# Shaping a minibinder for an archaeal elongation factor-like protein

The target is a translation elongation factor-like protein from a Candidatus Diapherotrites archaeon, possibly just one domain of it. The site spans several β-strands and their adjoining loops, and the binder is a helical protein of 65 residues.

Target sequence: MDTENVVVEVGEVYNIKGIGIVIGAKIINGVLKPSMKASINGKNAIVRIIEDRGLKLLQARTGENVAVNLYGIERQDIQKGSQIEFT

Starting binder: MSEERRRLIERILKKAERIIKKVGPDANEEEIIEIIKYVLHMYRVPATEELVQLLLELVKKRRSQ

Computed backbone of the complex, before any changes:
């Protein structure tokens, strides 16, 4: 059975000491959830935490704008305006 | 400044201070600025140079007390 891919568009990118990489993300397709993965520059970017306006979310649906904490990558691996496909 | 905006600034400062506390007492100015920009984004407030500098000075004052 085919499932839809989760696609997000990257807004601002922050690198916060002690927390790691956080992106502003608009969900373009699908439903983003913690533990989902993306291959970026040969690395696995793994969703740790999804937040909106200071609240931790269990998921983010298409059309939502959220902050996403990713680990497994560096700031230079992600560009503002790019799209990332999560599985 | 309006009461609504003052409350928003205070929430931003408190959130930024919580994150800075996780980084530790040796967070440098560049790290604090990055945290401020992130928190401003979180609350959907444009991170103008003037606002970032204002918030940085407020953070520095509150840390020195």
């Amino acid at each position: 059975m085919d499932t839809e891919n989760v696609v997000v568009e990257v807004g601002e990118v922050y690198n916060i000491k002690g927390i790691g990489i956080v992106i502003g993300a608009k969900i373009i397709n699908g439903v983003l959830k913690p533990s989902m993965k993306a291959s970026i520059n040969g690395k696995n970017a793994i969703v740790r935490i999804i937040e909106d306006r200071g609240l931790k979310l269990l998921q983010a649906r298409t059309g939502e704008n959220v902050a996403v904490n990713l680990y497994g990558i560096e700031r230079q691996d992600i560009q503002k305006g790019s799209q990332i496909e999560f599985t | 400044m309006s009461e609504e905006r003052r409350r928003l600034i205070e929430r931003i400062l408190k959130k930024a201070e919580r994150i800075i506390k996780k980084v530790g007492p040796d967070a440098n100015e560049e790290e604090i600025i990055e945290i401020i920009k992130y928190v401003l984004h979180m609350y959907r407030v444009p991170a103008t140079e003037e606002l970032v500098q204002l918030l940085l000075e407020l953070v520095k004052k509150r840390r020195s007390q």

Nobody has measured binding here: all structures and outcomes come from computational prediction.

The starting binder rests mainly on its helix 2, whose Y38 packs against target Y14, I16 and V22 and hydrogen-bonds to target E51. Substitutions always refer to the binder. Each mutant is made from, and compared with, the best design so far, called the reference.

## Helix 2 and its surroundings

Binder E34 hydrogen-bonds to the backbone of target N15 and packs on I16, while binder K37 grazes target Y14. Binder R44, in the loop after helix 2, sits near target R53, forms a salt bridge with D52 and hydrogen-bonds to the N65 backbone. Would a mutant carrying E34A, K37E and R44P be preferred for engaging the target?

No, the reference is predicted to bind better, and the mutant has no reliable docked position. Alanine and proline cannot supply the polar side-chain contacts they replace, a plausible cause, though no single substitution can be blamed.

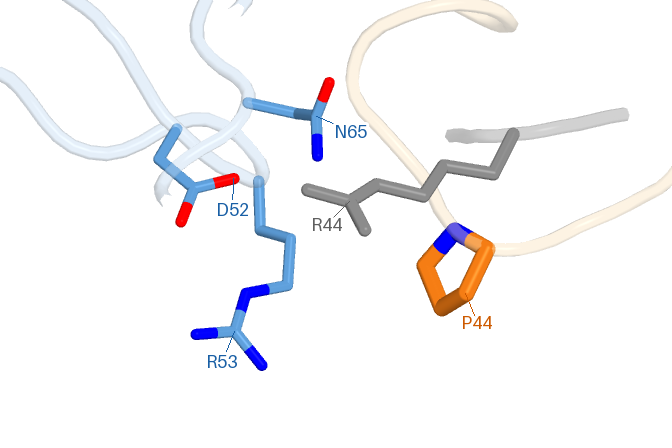
R44P beside target D52, R53 and N65, with the old side chain gray, the new one orange and target residues blue, as in every close-up. The close-ups each come from a single predicted structure, whose polar contacts are dashed; the text goes by what most predictions agree on, which may be fewer bonds.

Binder D26 and E31 both brush target K17, and binder K37 brushes target Y14. Do D26N, E31W and K37I together help or harm?

Neither, really, in the model, so the reference stays. W31 packs on target K17, while N26 and I37 make no lasting contact. Binder H41 trades packing on target Y14 for a hydrogen bond, binder E34 loses its bond to target N15, and binder I35 leaves target I16. Gains and losses may cancel.

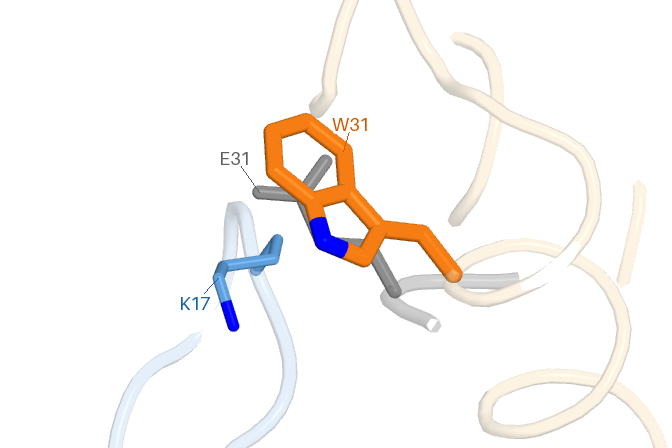
E31W beside target K17.

Binder E4, early in helix 1, has no regular contact with the target. With E4K, is binding tighter, looser or the same?

The same, by prediction. The lysine makes no contact either, so the charge reversal is probably too remote to matter.

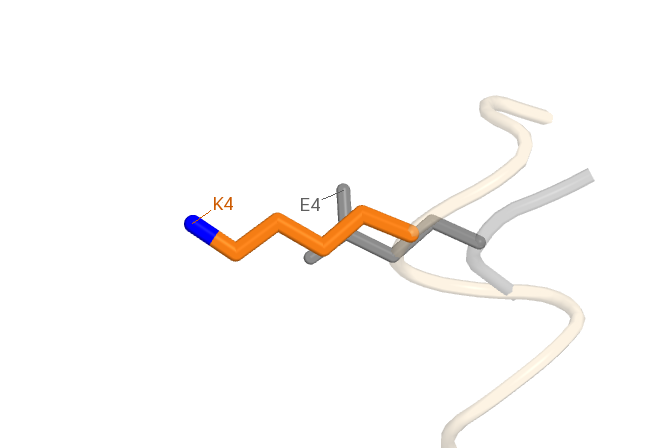
E4K, with no target residue close enough to draw.

Binder K37 only skims target Y14. Would the K37Q mutant be preferred over the reference?

No; neither is predicted to bind better. The mutant's placement is uncertain, so its contacts cannot be read, but the tie suggests that this lysine contributes little.

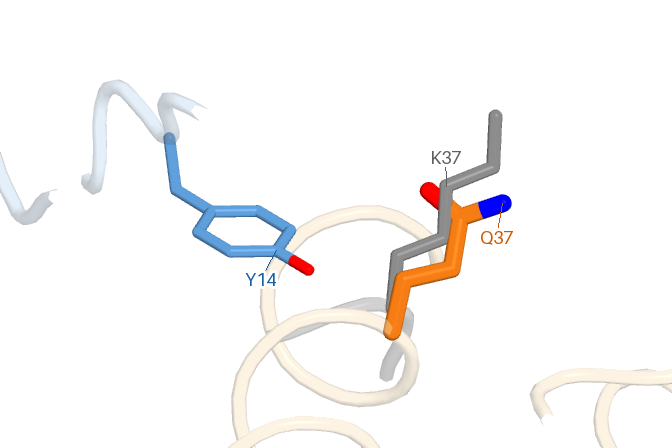
K37Q beside target Y14.

## The target-facing side of helix 2

Binder E31 lies near the start of helix 2, just within reach of target K17. Does E31Y help or harm?

It harms predicted binding, and no dependable pose emerges. Even a glancing glutamate may offer the positive lysine an attraction that tyrosine cannot.

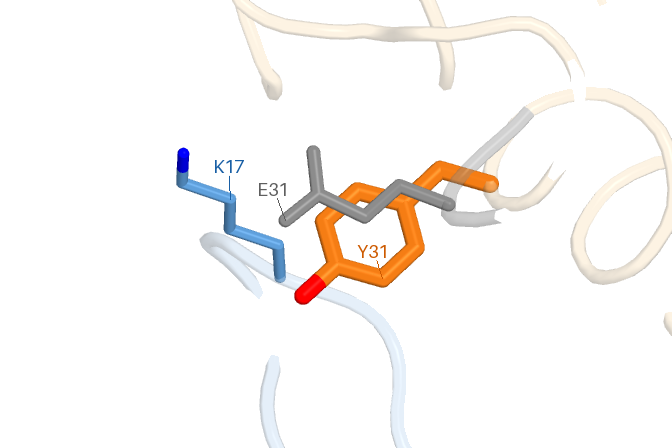
E31Y beside target K17.

E31L puts a nonpolar, helix-friendly side chain at that same light contact with target K17. Tighter, looser or the same?

Looser, in the model, again without a trustworthy pose. Leucine and tyrosine differ in shape but both remove the negative charge, which points to charge as the useful feature.

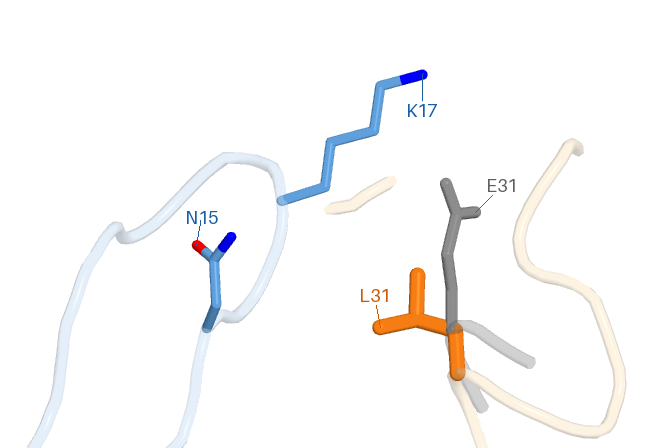
E31L beside target N15 and K17.

Binder I35 packs against target I16. Would the I35M mutant be preferred?

No; the two are expected to bind about equally, and isoleucine stays. Methionine only grazes target I16, so this position seems to tolerate lighter contact from another hydrophobic residue.

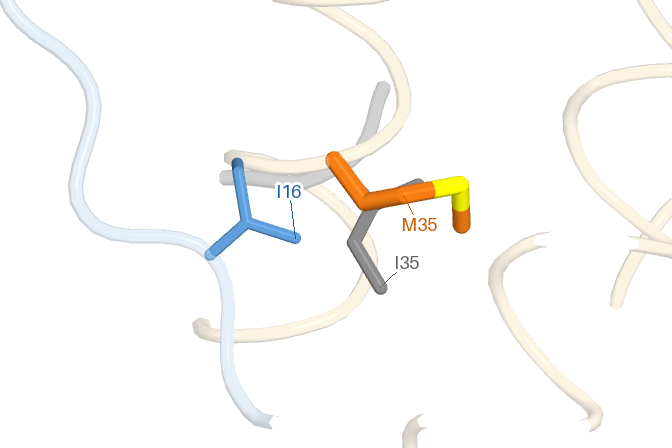
I35M beside target I16.

Late in helix 2, binder M42 lies against target R53 and G54. Does M42H help or harm?

It harms, according to the prediction, and leaves the docking uncertain. A rigid ring may fit against this loop less easily than a flexible, unbranched chain.

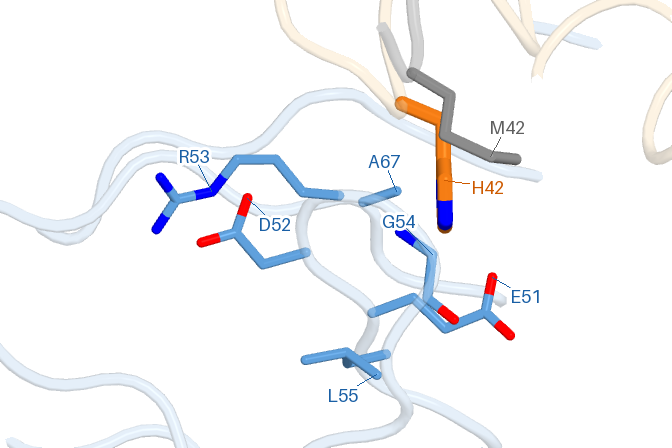
M42H among target E51, D52, R53, G54, L55 and A67.

Binder E34 holds target N15 and I16, binder I35 also touches target I16, and binder M42 meets target R53 and G54. What is the verdict on E34M, I35P and M42F together?

Looser binding is predicted, with no credible pose. Methionine gives up a hydrogen bond, proline tends to break helices, and phenylalanine puts another ring at position 42. Any of these could be responsible.

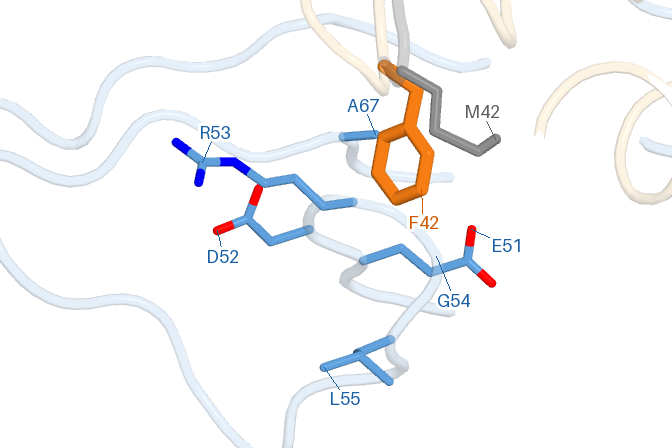
M42F among target E51, D52, R53, G54, L55 and A67.

Now E31W comes alone, replacing the glutamate that brushes target K17. Would this mutant be preferred?

No, the reference is predicted to bind better, and the mutant cannot be placed with confidence. All three uncharged single substitutions here lose ground. Tryptophan was tolerated alongside D26N and K37I, so any benefit of the charge apparently depends on its surroundings.

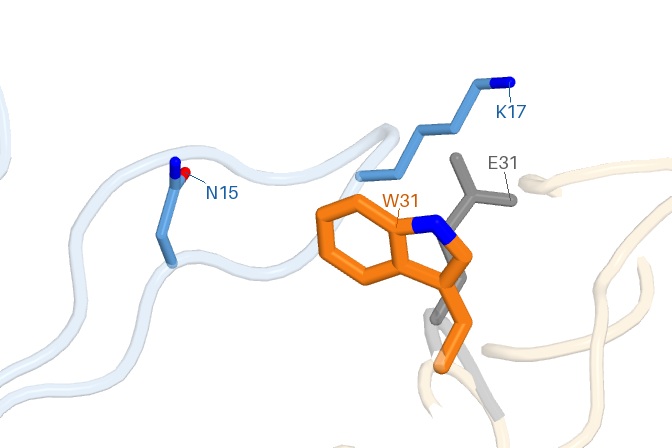
E31W beside target N15 and K17.

## Helix 1, its following loop and the central strands

Binder G24, in the loop after helix 1, makes no steady contact. Does G24A help or harm?

It helps predicted binding, and this mutant becomes the reference. A24 packs on target K17, as binder E31 now does, while binder V23 shifts from target K17 to G18 and I19. The added methyl group probably provides a small packing surface and may also steady the loop.

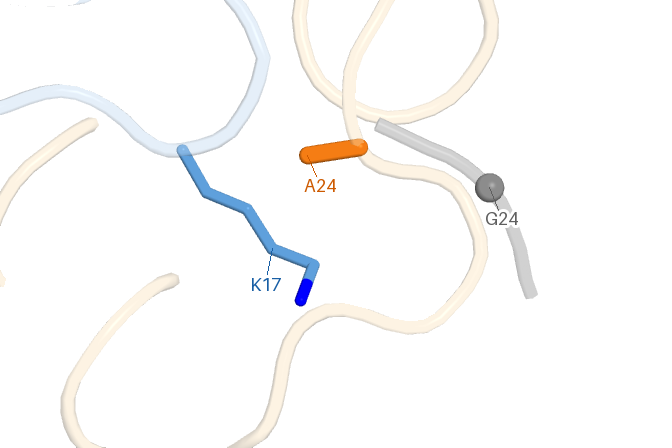
G24A beside target K17, with the old binder laid onto the new pose.

Binder V23, at the end of helix 1, now rests on target G18 and I19. With V23H, is binding tighter, looser or the same?

Tighter, by prediction, so H23 is carried forward. It touches the same two residues. Its flat ring might cover the glycine-containing loop better, but the contacts alone do not explain the gain.

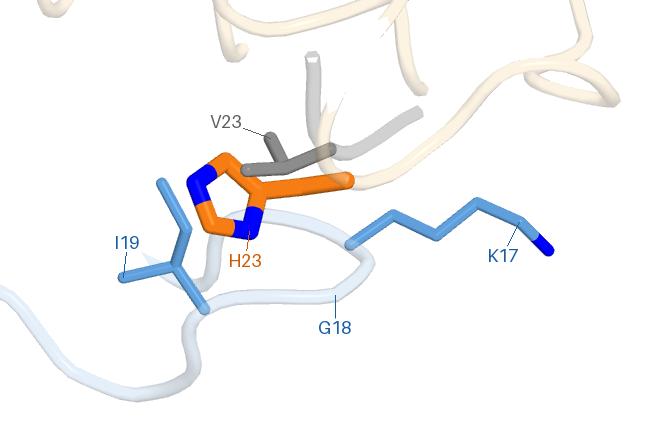
V23H beside target K17, G18 and I19.

Binder R18 makes no regular contact, binder H41 packs on target Y14, and binder M42 packs on target R53 and G54. Would a mutant with R18K, H41F and M42Q be preferred?

Yes, it is predicted to bind better, and all three substitutions enter the reference. K18 stays out of contact. F41 packs on target Y14, G24, V66 and A67, a largely nonpolar patch well suited to a phenyl ring. Q42 hydrogen-bonds to target E51 and the G54 backbone, keeping a flexible chain while adding a polar tip. Both look useful, but neither is tested alone.

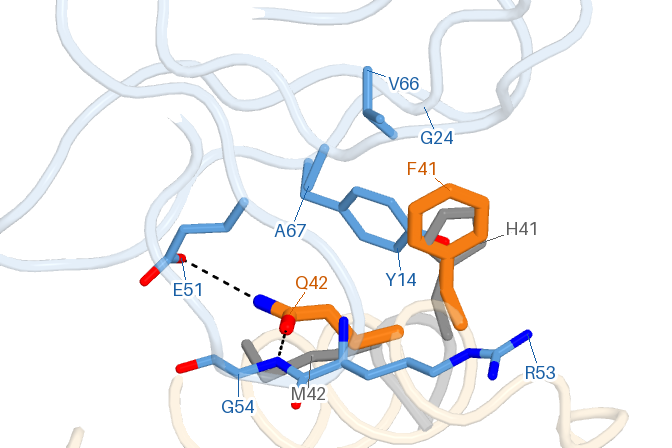
H41F and M42Q among target Y14, G24, E51, R53, G54, V66 and A67.

Binder K15 lightly touches target E51 and G54, binder A24 packs on target K17, and binder I35 packs on target I16. Do K15L, A24L and I35S help or harm?

They harm predicted binding severely. L15 packs on target G54 and L24 still meets target K17, but S35 scarcely reaches target I16, and binder D26 loses a salt bridge with target K17. New contacts from binder Q42 to target A67 and binder Y43 to the target R53 backbone do not compensate. Lost charge near target E51, a crowded loop or weakened hydrophobic packing could each contribute.

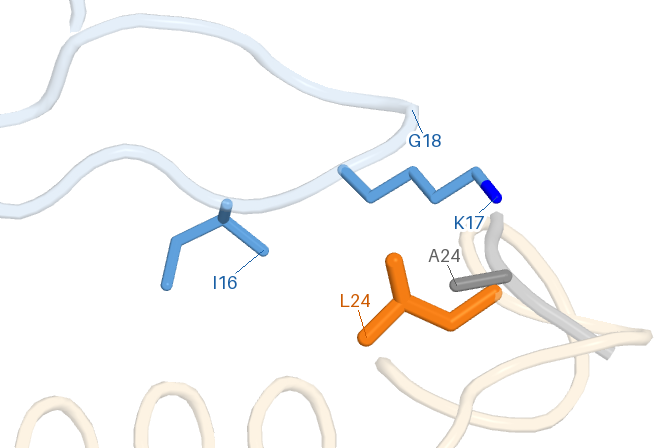
A24L beside target I16, K17 and G18.

## The binder's periphery and the end of helix 2

Binder I9, in helix 1, has no steady contact with the target. With I9V, is binding tighter, looser or the same?

The same, as modelled, so the reference is kept. Valine also stays clear of the target, and the fold presumably tolerates the slight trim.

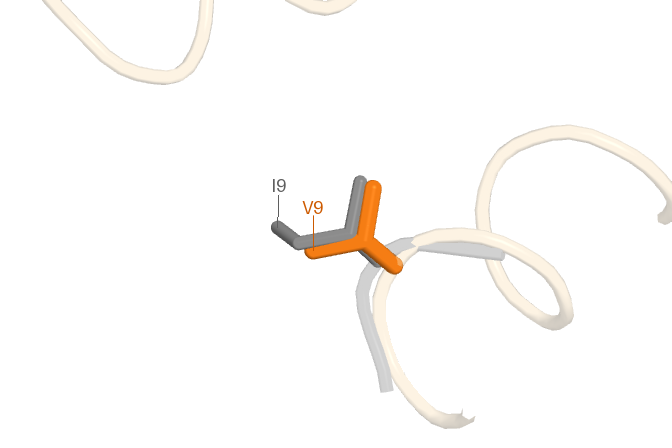
I9V, with no target residue close enough to draw.

Binder R44 pairs with target D52 and bonds to the N65 backbone, yet sits near the like charge of target R53. Would the R44E mutant be preferred?

No, the reference is predicted to bind better. E44 loses both interactions and merely grazes target R53. Pairing with the aspartate and backbone seems to be worth more than relieving repulsion from the arginine.

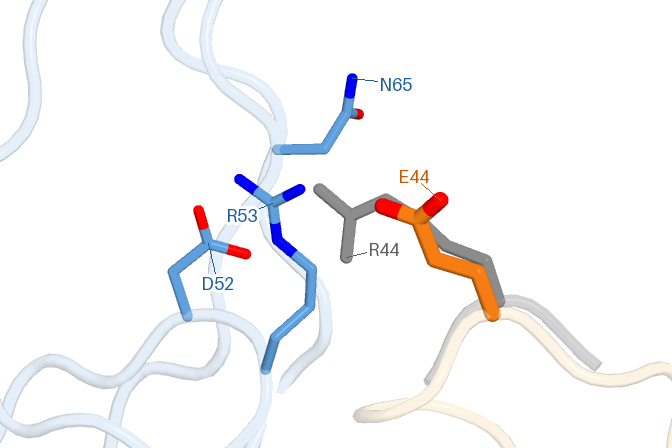
R44E beside target D52, R53 and N65.

Binder R11 in helix 1, and E30 and L40 in helix 2, all lack lasting target contacts. Do R11A, E30A and L40A help or harm?

They help in the prediction, and the triple mutant becomes the reference. None of the alanines makes a steady contact, though binder Q42 gains packing on target A67. Alanine favors helices, so a subtle change in the scaffold is possible, but the contacts leave the gain largely unexplained.

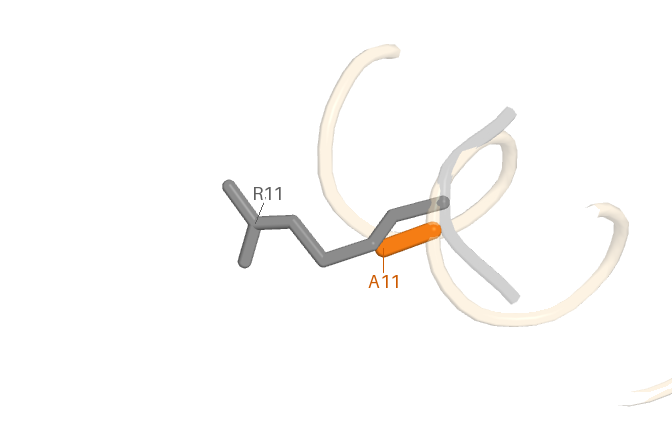
R11A, with no target residue close enough to draw.

Binder Y43, at the end of helix 2, packs on target R53 and hydrogen-bonds to its backbone. With Y43N, is binding tighter, looser or the same?

Looser, by prediction. N43 makes no steady contact, binder K15 loses a salt bridge with target E51, and binder Y38 and Q42 stop packing on target A67. Asparagine is probably too short to replace tyrosine, whose grip may also position its neighbors.

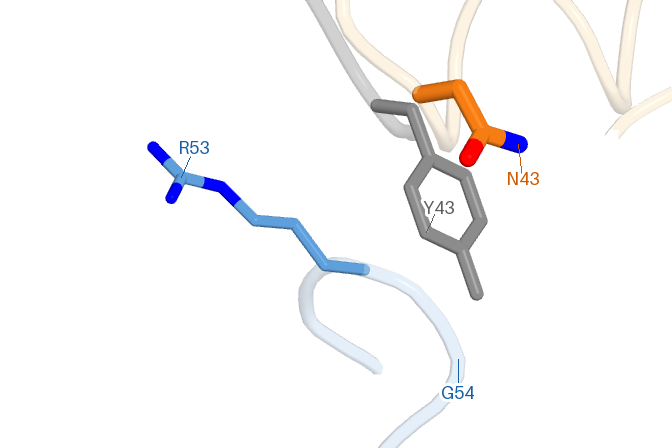
Y43N beside target R53 and G54.

Binder R62, in helix 3, makes no regular contact. Would the R62E mutant be preferred?

No; neither is expected to bind better, and arginine stays. The glutamate also lies away from the interface, which likely makes its charge unimportant.

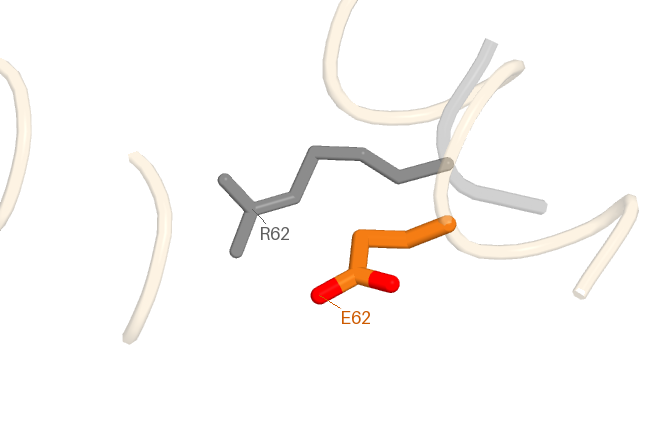
R62E, with no target residue close enough to draw.

## The assembled interface

The best design overall carries R11A, R18K, V23H, G24A, E30A, L40A, H41F and M42Q. It is predicted to bind far better than the starting binder, with a confidently modelled interface.

Final binder: MSEERRRLIEAILKKAEKIIKKHAPDANEAEIIEIIKYVAFQYRVPATEELVQLLLELVKKRRSQ

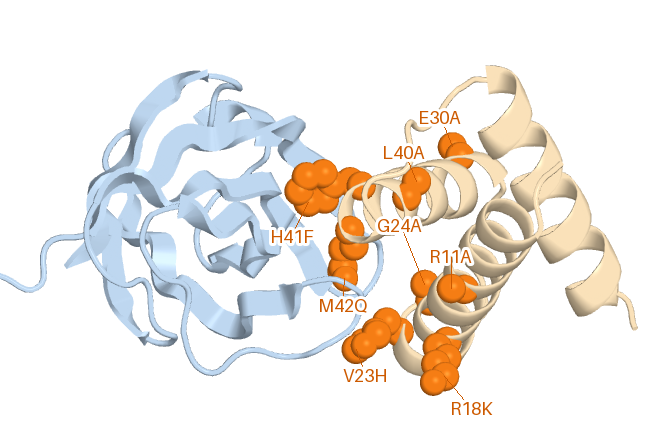
The final complex, with the target pale blue, the binder pale orange and side chains that differ from the start as orange spheres.

The predictions favor a hydrophobic center on helix 2. Binder Y38 and F41 cover the target patch around Y14 and A67, with Y38 also bonding to target E51. Binder position 35 meets target I16 with isoleucine, though methionine is tolerated.

At the target's K17–I19 loop, they favor histidine at binder position 23, a small alanine at 24 and glutamate at 31, which ends up in a salt bridge with target K17. Nearby, binder E34 bonds to the target N15 backbone and pairs with target R75.

Along target E51–G54, they favor long side chains with polar ends. Binder K15 and Q42 engage target E51, binder Y43 holds target R53, and binder R44 pairs with target D52.

They disfavor uncharged single substitutions at binder position 31, histidine and possibly other rings at 42, a short side chain at 43 and a negative charge at 44. Proline or serine at 35 and leucine at 15 or 24 also deserve caution, though they appear only in combination with other changes.